The starting design is a 121-residue nanobody that sits with all three CDRs on a patch made mostly of loops and strands. Its target is a flavin reductase-like domain-containing protein from Candidatus Altarchaeales.

Target sequence: MEIQNFYKLLAPRPVVLISTIDGNGNSDAAPYSFIMPVSQNPPLIGFSSVNTRKTLKNIRETKEFVVNIPTEEILPDLWKCAQYSGNERNDKISYANLTAEKSGKVNVPRIKECMAWIECRFFFEKEFNDRVLVVGEVVECEGKEGICPLHIGGNKFGISSRRLTV

Starting nanobody: QLQLVETGGGLVKPGGSLRLSCVVSGFTGGYYILAWVRQAPGKELEWVSSIGVAFGDTYYEDSVKGRFTISTDNAKNTLYLQMSSLKPEDTAVYYCARALGGTHDPEFDHWGQGTQVTVSS

This is the structural model for those sequences.
Amino acid sequence: MEIQNFYKLLAPRPVVLISTIDGNGNSDAAPYSFIMPVSQNPPLIGFSSVNTRKTLKNIRETKEFVVNIPTEEILPDLWKCAQYSGNERNDKISYANLTAEKSGKVNVPRIKECMAWIECRFFFEKEFNDRVLVVGEVVECEGKEGICPLHIGGNKFGISSRRLTV
Amino acid sequence: QLQLVETGGGLVKPGGSLRLSCVVSGFTGGYYILAWVRQAPGKELEWVSSIGVAFGDTYYEDSVKGRFTISTDNAKNTLYLQMSSLKPEDTAVYYCARALGGTHDPEFDHWGQGTQVTVSS
Repeated sequence: MEIQNFYKLLAPRPVVLISTIDGNGNSDAAPYSFIMPVSQNPPLIGFSSVNTRKTLKNIRETKEFVVNIPTEEILPDLWKCAQYSGNERNDKISYANLTAEKSGKVNVPRIKECMAWIECRFFFEKEFNDRVLVVGEVVECEGKEGICPLHIGGNKFGISSRRLTV
Repeated sequence: QLQLVETGGGLVKPGGSLRLSCVVSGFTGGYYILAWVRQAPGKELEWVSSIGVAFGDTYYEDSVKGRFTISTDNAKNTLYLQMSSLKPEDTAVYYCARALGGTHDPEFDHWGQGTQVTVSS
């Protein structure tokens, strides 16, 4: 395995939809699987974005984002969000047959069809050659615990089929 | 280019009514906050009312609740403030403003020129 492919050994990973707004008030949404909790106190969540993504440009402009926890049912709609750049469409949520809904603490819309929502303010970023680590402070969260879909790679996803108590 | 232009100010007797308008241009999206902010003579800026444009949620400062109504007409790109039961302490320059973030702590990044409201006998 080439060293650049190390992240494939950490598959599958949870997949989420991250929604943002741009400097003109247009919404965007895109899927991410390079995501993890960072800290509980302060409450921090982090994700890695390719440095050219609209998600990153929007967060730099408006300092807010929502991590939307999808269900298995909406995975085809989530994939639609991956097929077009946010630079090409101002209506990706509705294009993906998803519904924008008011968030509790941020202006960024949340995605109604998701099972949980983590509302974030920008905390810091670290830039690498190809990607930017974005860390957000969690200012609101809502929803039910459930089985977050898993990203295997490309357009391949899974769900947990067996749960163990140890 | 983003522009906010207020109209509808004037002189009114106590107990009277006025409707302020703010014509909004240069916006391409709908996920922002519009607000009315006022400044009485010799006083600091005071937030009056806000509306989230995308979902129509409204917020009011305590002293104007029940007397003022904020609304938008998206077809005309216009923000309104219907003021009723006006009092001398409502005398101020009224500004239209926009924010992109922070529903509980909005930072206004664009302002109109203001319109004068004077409430006196």

All structures and binding effects here are computed, and none has been tested experimentally. Numbering runs sequentially along each chain, with no antibody scheme.

In CDR1, T28, G29, G30 and Y31 hydrogen-bond to the target's N24–N26 stretch, largely through backbone, and Y31 also lies against target I21, G25, S27 and P109. Binder I33 touches target N107. In CDR2, F55 covers target A100–K102, and D57 forms a salt bridge with that lysine. In CDR3, L100, G102 and T103 hydrogen-bond to target N107, E64 and K105, respectively.

## Step 1: G29I/D57S

Introduced into the starting design, G29I/D57S gives a much weaker predicted affinity. The variant cannot be placed reliably, so only the old contacts offer clues. A branched isoleucine may disturb the backbone bonds from binder G29 to target N24 and N26, while serine cannot keep the salt bridge to target K102.

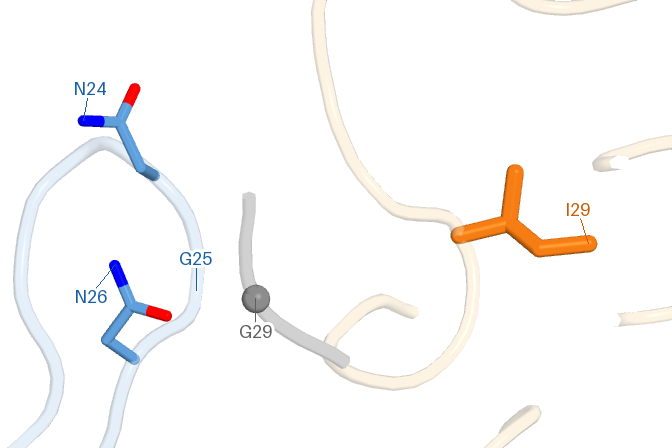
G29I overlaid on the earlier pose, with the old residue gray, the new side chain orange and target N24, G25 and N26 blue. The close-ups each come from a single predicted structure, whose polar contacts are dashed; only those that persist from model to model count as bonds in the text.

## Step 2: D57Y/G102E

Consider D57Y/G102E, which greatly worsens modelled binding. Again no dependable pose emerges. Tyrosine removes the charge paired with target K102, and glutamate adds an acid where the binder's backbone bonds to target E64, so repulsion is plausible. The start remains the best design so far.

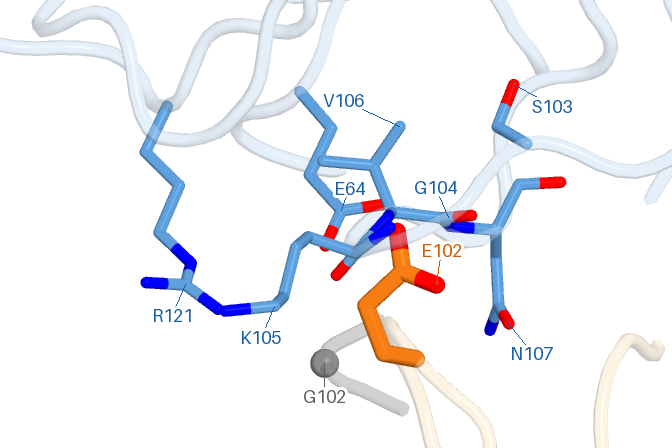
G102E superimposed on the earlier pose, with target E64, K105 and N107.

## Step 3: T28S/G101R

Swapped into the start, T28S/G101R boosts predicted binding. Binder S28 keeps the hydrogen bond to target N26. Where binder G101 only grazed target E64 and N107, arginine rests against target K63 and E64. Added surface and a positive charge near the glutamate probably help, though neither mutation is tested alone. Both carry forward.

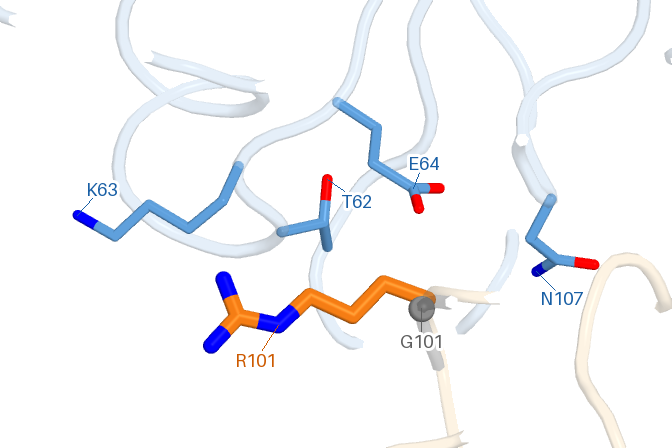
G101R beside target T62, K63, E64 and N107.

## Step 4: Y31S/R98H

Y31S/R98H renders the nanobody a far weaker binder in the prediction, with no trustworthy pose. Binder Y31 spans target I21, G25, S27, A100 and P109, a surface serine is too small to cover. Binder R98 only brushes target G23, making the lost ring the likelier cause.

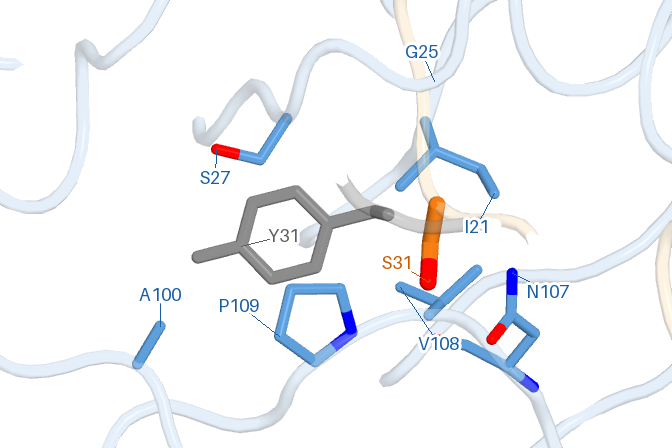
Y31S laid over the earlier pose, among target I21, G25, S27, A100 and P109.

## Step 5: S28G/F55M

Once S28G/F55M is in the sequence, affinity is expected to be much lower, and the binding geometry is uncertain. Glycine lacks the hydroxyl that bonds to target N26. Methionine is hydrophobic, but may be a poor substitute for a flat ring across target A100–K102 and P109.

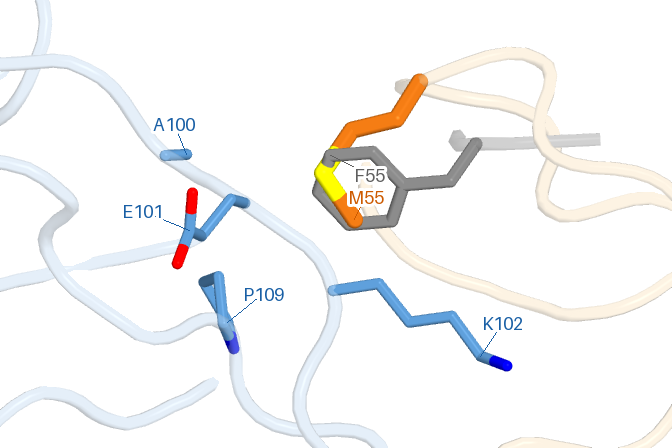
F55M with target A100, E101, K102 and P109.

## Step 6: D57Q/L100Q

A quick look at D57Q/L100Q: it seems to hurt computed binding badly. Beforehand, binder D57 leans on target K102, and binder L100 on target G23 and T62. Losing an acid near lysine or making the leucine site polar could each cost something, but there is no reliable pose to check.

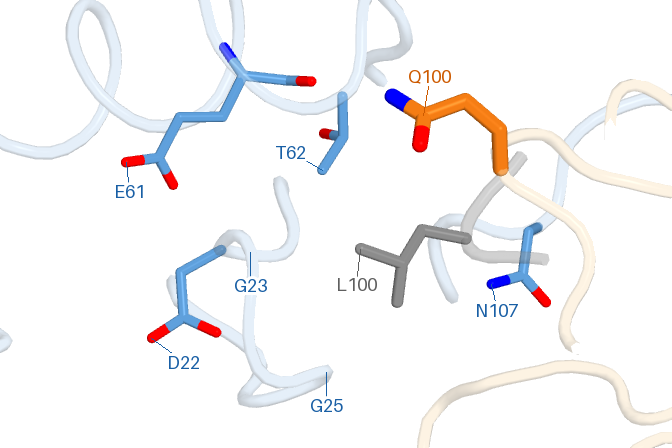
L100Q placed on the earlier pose, near target G23, T62 and N107.

## Step 7: T103R/E107P

Introducing T103R/E107P improves predicted affinity, and this becomes the best design so far. Binder T103 was resting on target V106. Arginine reaches target K102 and hydrogen-bonds to the backbone of target V106 and N107, while binder G102 gains a backbone bond to target N107. A long hydrogen-bond donor seems well suited to this exposed backbone. Binder position 107 makes no lasting contact either way.

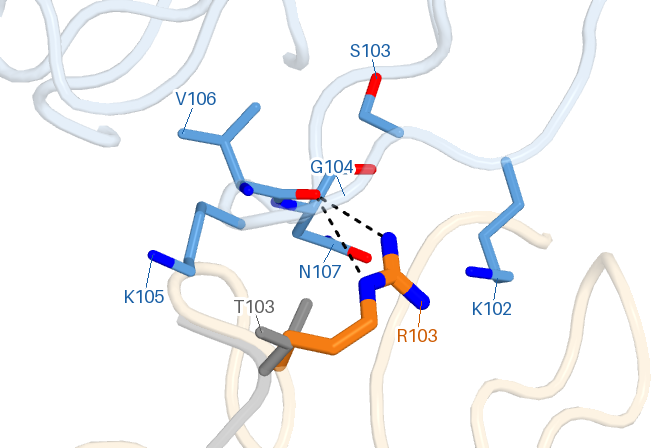
T103R along the target's K102–N107 segment.

## Step 8: G29V/G102N

Take G29V/G102N, which sharply worsens modelled binding and leaves no credible pose. Both binder glycines bond through their backbones, G29 to target N24 and G102 to target E64 and N107. Such close approaches may leave little room for side chains, or need angles that glycine adopts most easily.

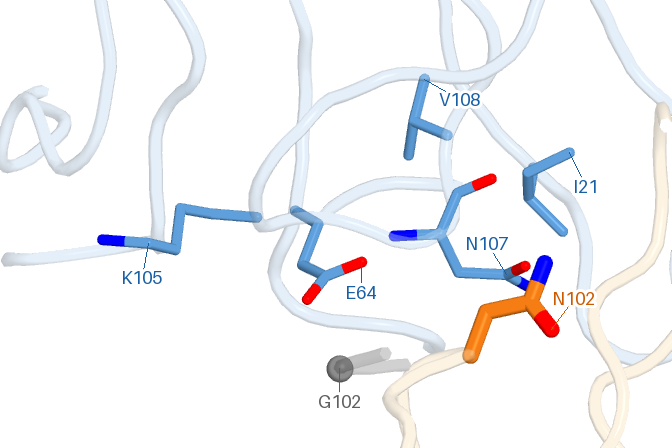
G102N overlaid on the earlier pose, with target E64, K105 and N107.

## Step 9: S28L/F55K

Swapped into the best design so far, S28L/F55K severely impairs predicted binding. The new contacts cannot be read with confidence. Leucine has no hydroxyl to offer target N26, and lysine replaces an aromatic face with a positive charge near target K102, both plausible penalties.

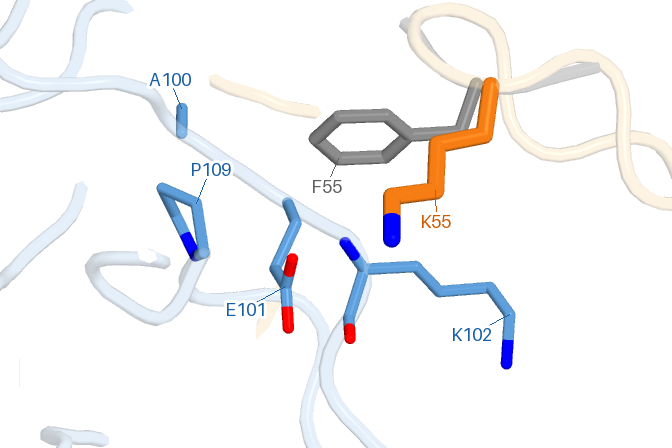
F55K set onto the earlier pose, beside target A100–K102 and P109.

## Step 10: S28T/R103P

S28T/R103P makes the nanobody a weaker predicted binder. Threonine still bonds to target N26, but proline merely skims target K105 and gives up the arginine's hydrogen bonds. Binder G102 loses its bond to target N107, and binder F55 loses touch with target P109. A new bond from binder R98 to target G23 apparently cannot compensate. Proline, which donates no hydrogen bonds, is the main suspect.

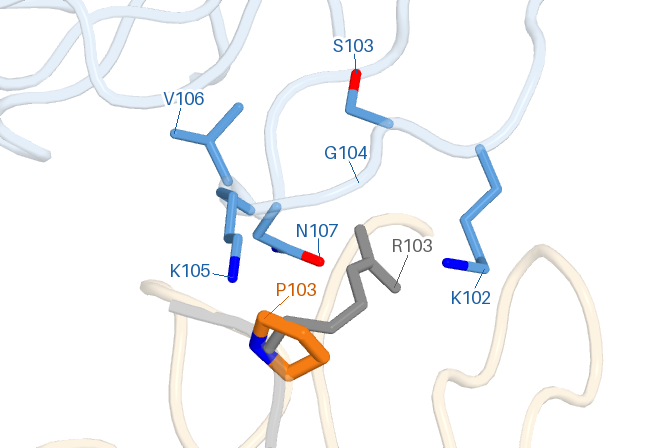
R103P facing target K102 through N107.

## Step 11: G30K/P107E

With G30K/P107E in the sequence, computed affinity is higher, and both mutations carry forward. Binder K30 keeps the backbone bond to target G25, and the restored binder E107 stays off the interface.

The differences appear elsewhere. Binder L100 reaches target I21, and binder R103 and H104 bond to the backbone of target K105 and G104, respectively. Meanwhile, binder I33 and G102 loosen their hold on target N107. Contacts at the mutated sites do not explain the gain.

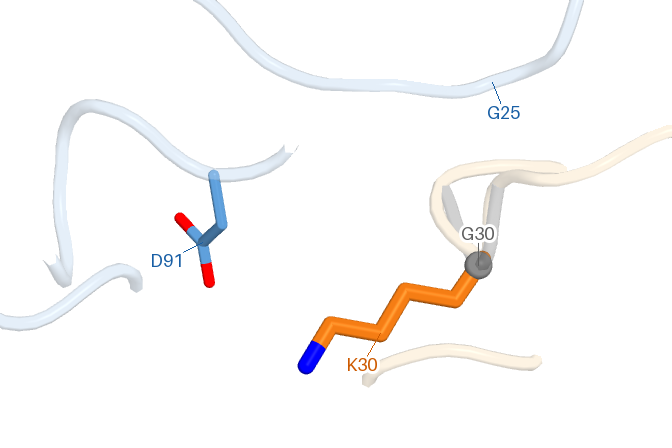
G30K with target G25 and D91.

## Step 12: I33Y/F55Y

Consider I33Y/F55Y, which is predicted to worsen binding greatly. Binder Y33 settles against target N107. Binder Y55 hydrogen-bonds to the backbone of target E101 and K102, but no longer covers target A100 or P109.

Target K102 gains a salt bridge with binder D57 and a hydrogen bond with binder Y59, yet also sits close to the like charge of binder R103. Binder Y31 loses its bond to target N107, and binder L100 leaves target I21. The added polar contacts seem a poor trade for the original fit.

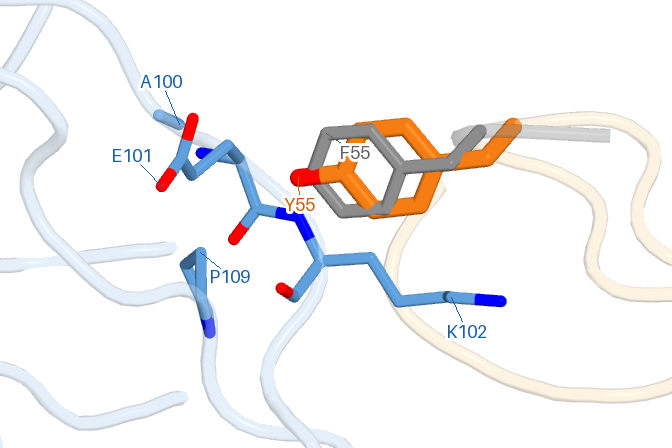
F55Y next to target A100, E101, K102 and P109.

## Step 13: Y59W/L100Q

A quick pass on Y59W/L100Q: it seems to hurt modelled binding. Tryptophan loses the faint contact binder Y59 had with target K102. Glutamine preserves the contacts with target G23, T62 and N107 but drops target I21, a hydrophobic partner that probably prefers leucine. CDR3 picks up contacts nearby, while binder Y31, F55 and D57 each lose some, so the cost may be spread out.

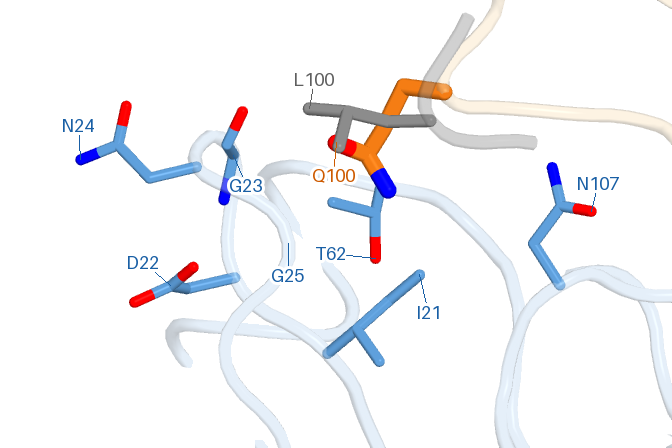
L100Q among target I21, G23, T62 and N107.

## Step 14: G29K/R103L

Introduced together, G29K/R103L gives a heavily compromised predicted affinity and no convincing pose. Leucine cannot reproduce the arginine's side-chain hydrogen bonds along target S103–N107. Lysine replaces the glycine bonded to target N24, and the result resembles the other G29 replacements, although each has a second mutation alongside.

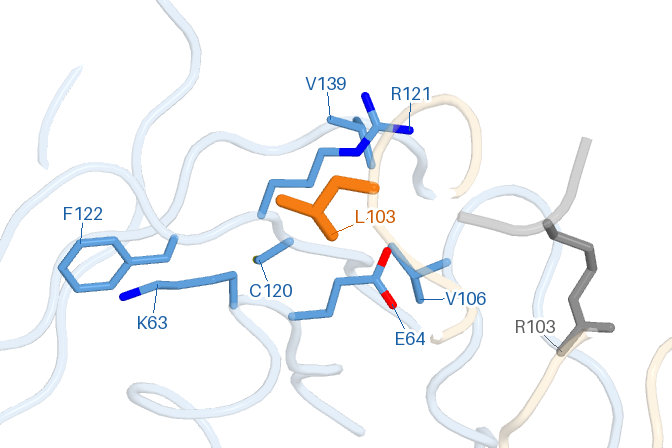
R103L superimposed on the earlier pose, with target K63, E64, V106 and R121.

## Step 15: S28P/R98H

Swapped in, S28P/R98H leaves predicted binding about the same and is not kept. Proline trades the hydrogen bond to target N26 for contact with target N24. Binder F27 now meets target G23 and G25, perhaps compensating, while binder L100 slips off target I21. Binder H98 makes no stable contact, and its tolerance here supports Y31S as the main problem in step 4.

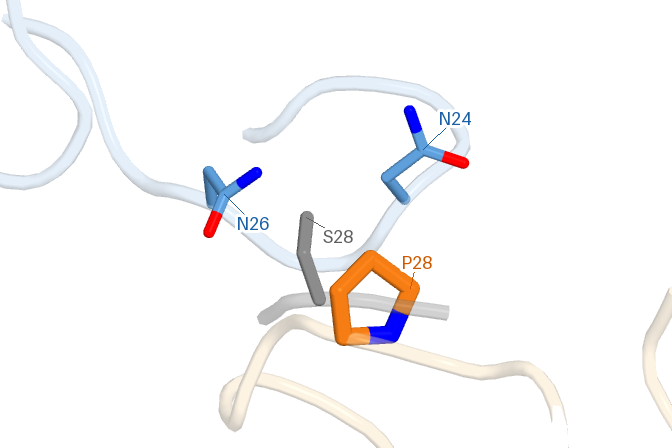
S28P near target N24 and N26.

## Step 16: F55L/R103S

F55L/R103S renders the nanobody much less potent at binding in the model. Leucine still touches target E101 and K102 but misses target A100 and P109. Serine retains bonds to target K105 and V106, without the arginine's reach to target K102, S103 and N107. Shrinking both side chains apparently outweighs the contacts gained by binder I33 and R101.

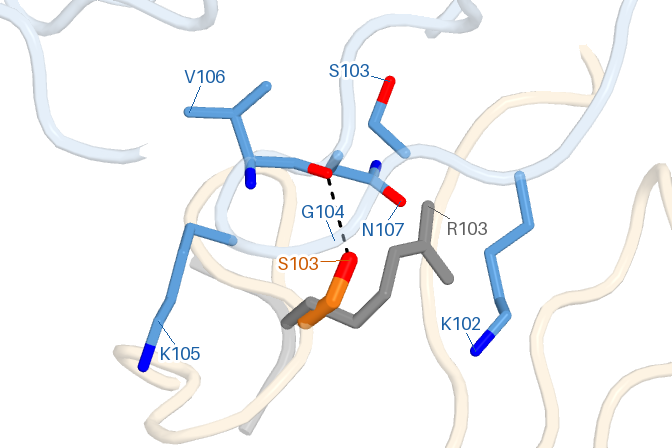
R103S alongside target K102–N107.

## Step 17: Y32F/R103Q

Once Y32F/R103Q is in place, expected affinity is lower. Binder position 32 is marginal with either ring. Glutamine stays well engaged, bonding to target K102, S103 and V106, but the bonds to target K105 and N107 go, as does the one from binder H104 to target G104. A shorter, neutral donor seems only a partial substitute for arginine.

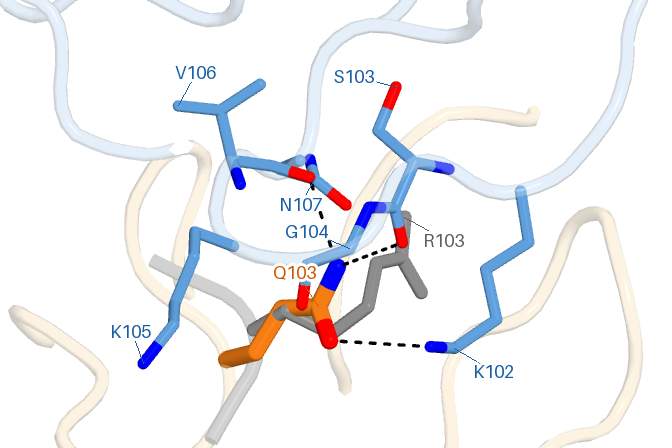
R103Q with the target stretch from K102 to N107.

## Step 18: S28T/H104F

A quick look at S28T/H104F: it seems to hurt predicted binding. Threonine keeps the bond to target N26, whereas phenylalanine cannot make histidine's bond to the backbone of target G104. Binder F55, L100 and R103 also lose contacts with target P109, I21 and the N107 backbone, respectively. That points toward H104F, though S28T appears in both this weaker variant and step 10 and may contribute.

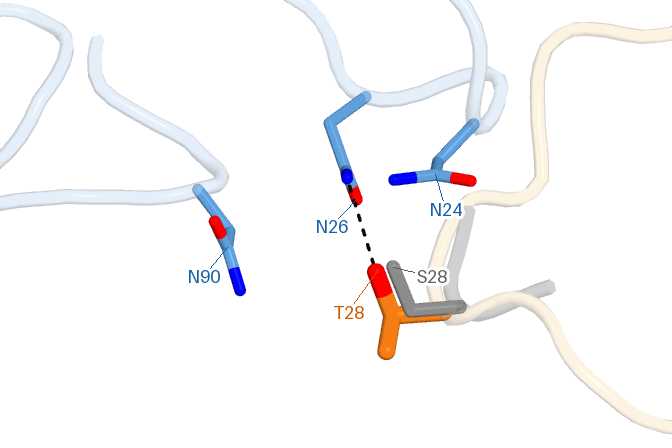
S28T with target N24, N26 and N90.

## What this target wants

The best design overall comes from step 11. It carries T28S/G30K/G101R/T103R, has a confidently modelled interface, and is predicted to bind far better than the start.

Final nanobody: QLQLVETGGGLVKPGGSLRLSCVVSGFSGKYYILAWVRQAPGKELEWVSSIGVAFGDTYYEDSVKGRFTISTDNAKNTLYLQMSSLKPEDTAVYYCARALRGRHDPEFDHWGQGTQVTVSS

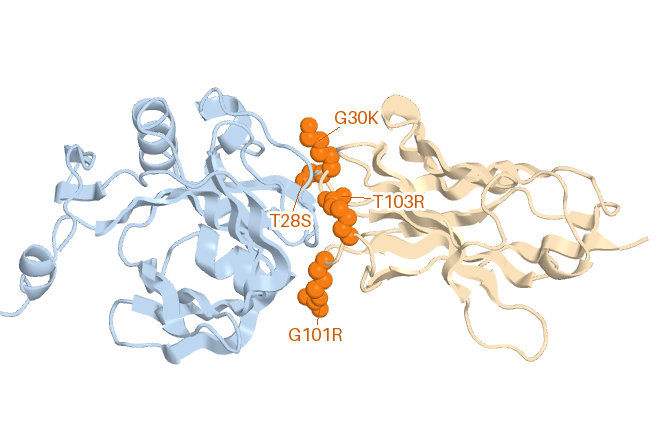
The whole final complex, with the target pale blue, the binder pale orange and side chains that differ from the start as orange spheres.

Because the mutations come in pairs, preferences at single positions are inferences. The predictions favor a CDR1 backbone paired with target N24 and G25, with glycine at binder position 29. Binder position 30 accepts lysine, and position 28 works with serine or, alongside R98H, proline. Binder Y31 and F55 supply aromatic faces over target A100 and P109, while hydrophobic binder L100 reaches target I21. Binder D57 is worth keeping beside target K102.

In CDR3, the predictions favor arginine at 101 beside target E64, glycine at 102, and arginine at 103 followed by histidine to hydrogen-bond along the target's S103–N107 backbone. They disfavor adding side chains at binder G29 or G102, shrinking binder Y31, replacing binder F55, making binder L100 polar, or exchanging binder R103 and H104 for residues with less hydrogen-bonding reach.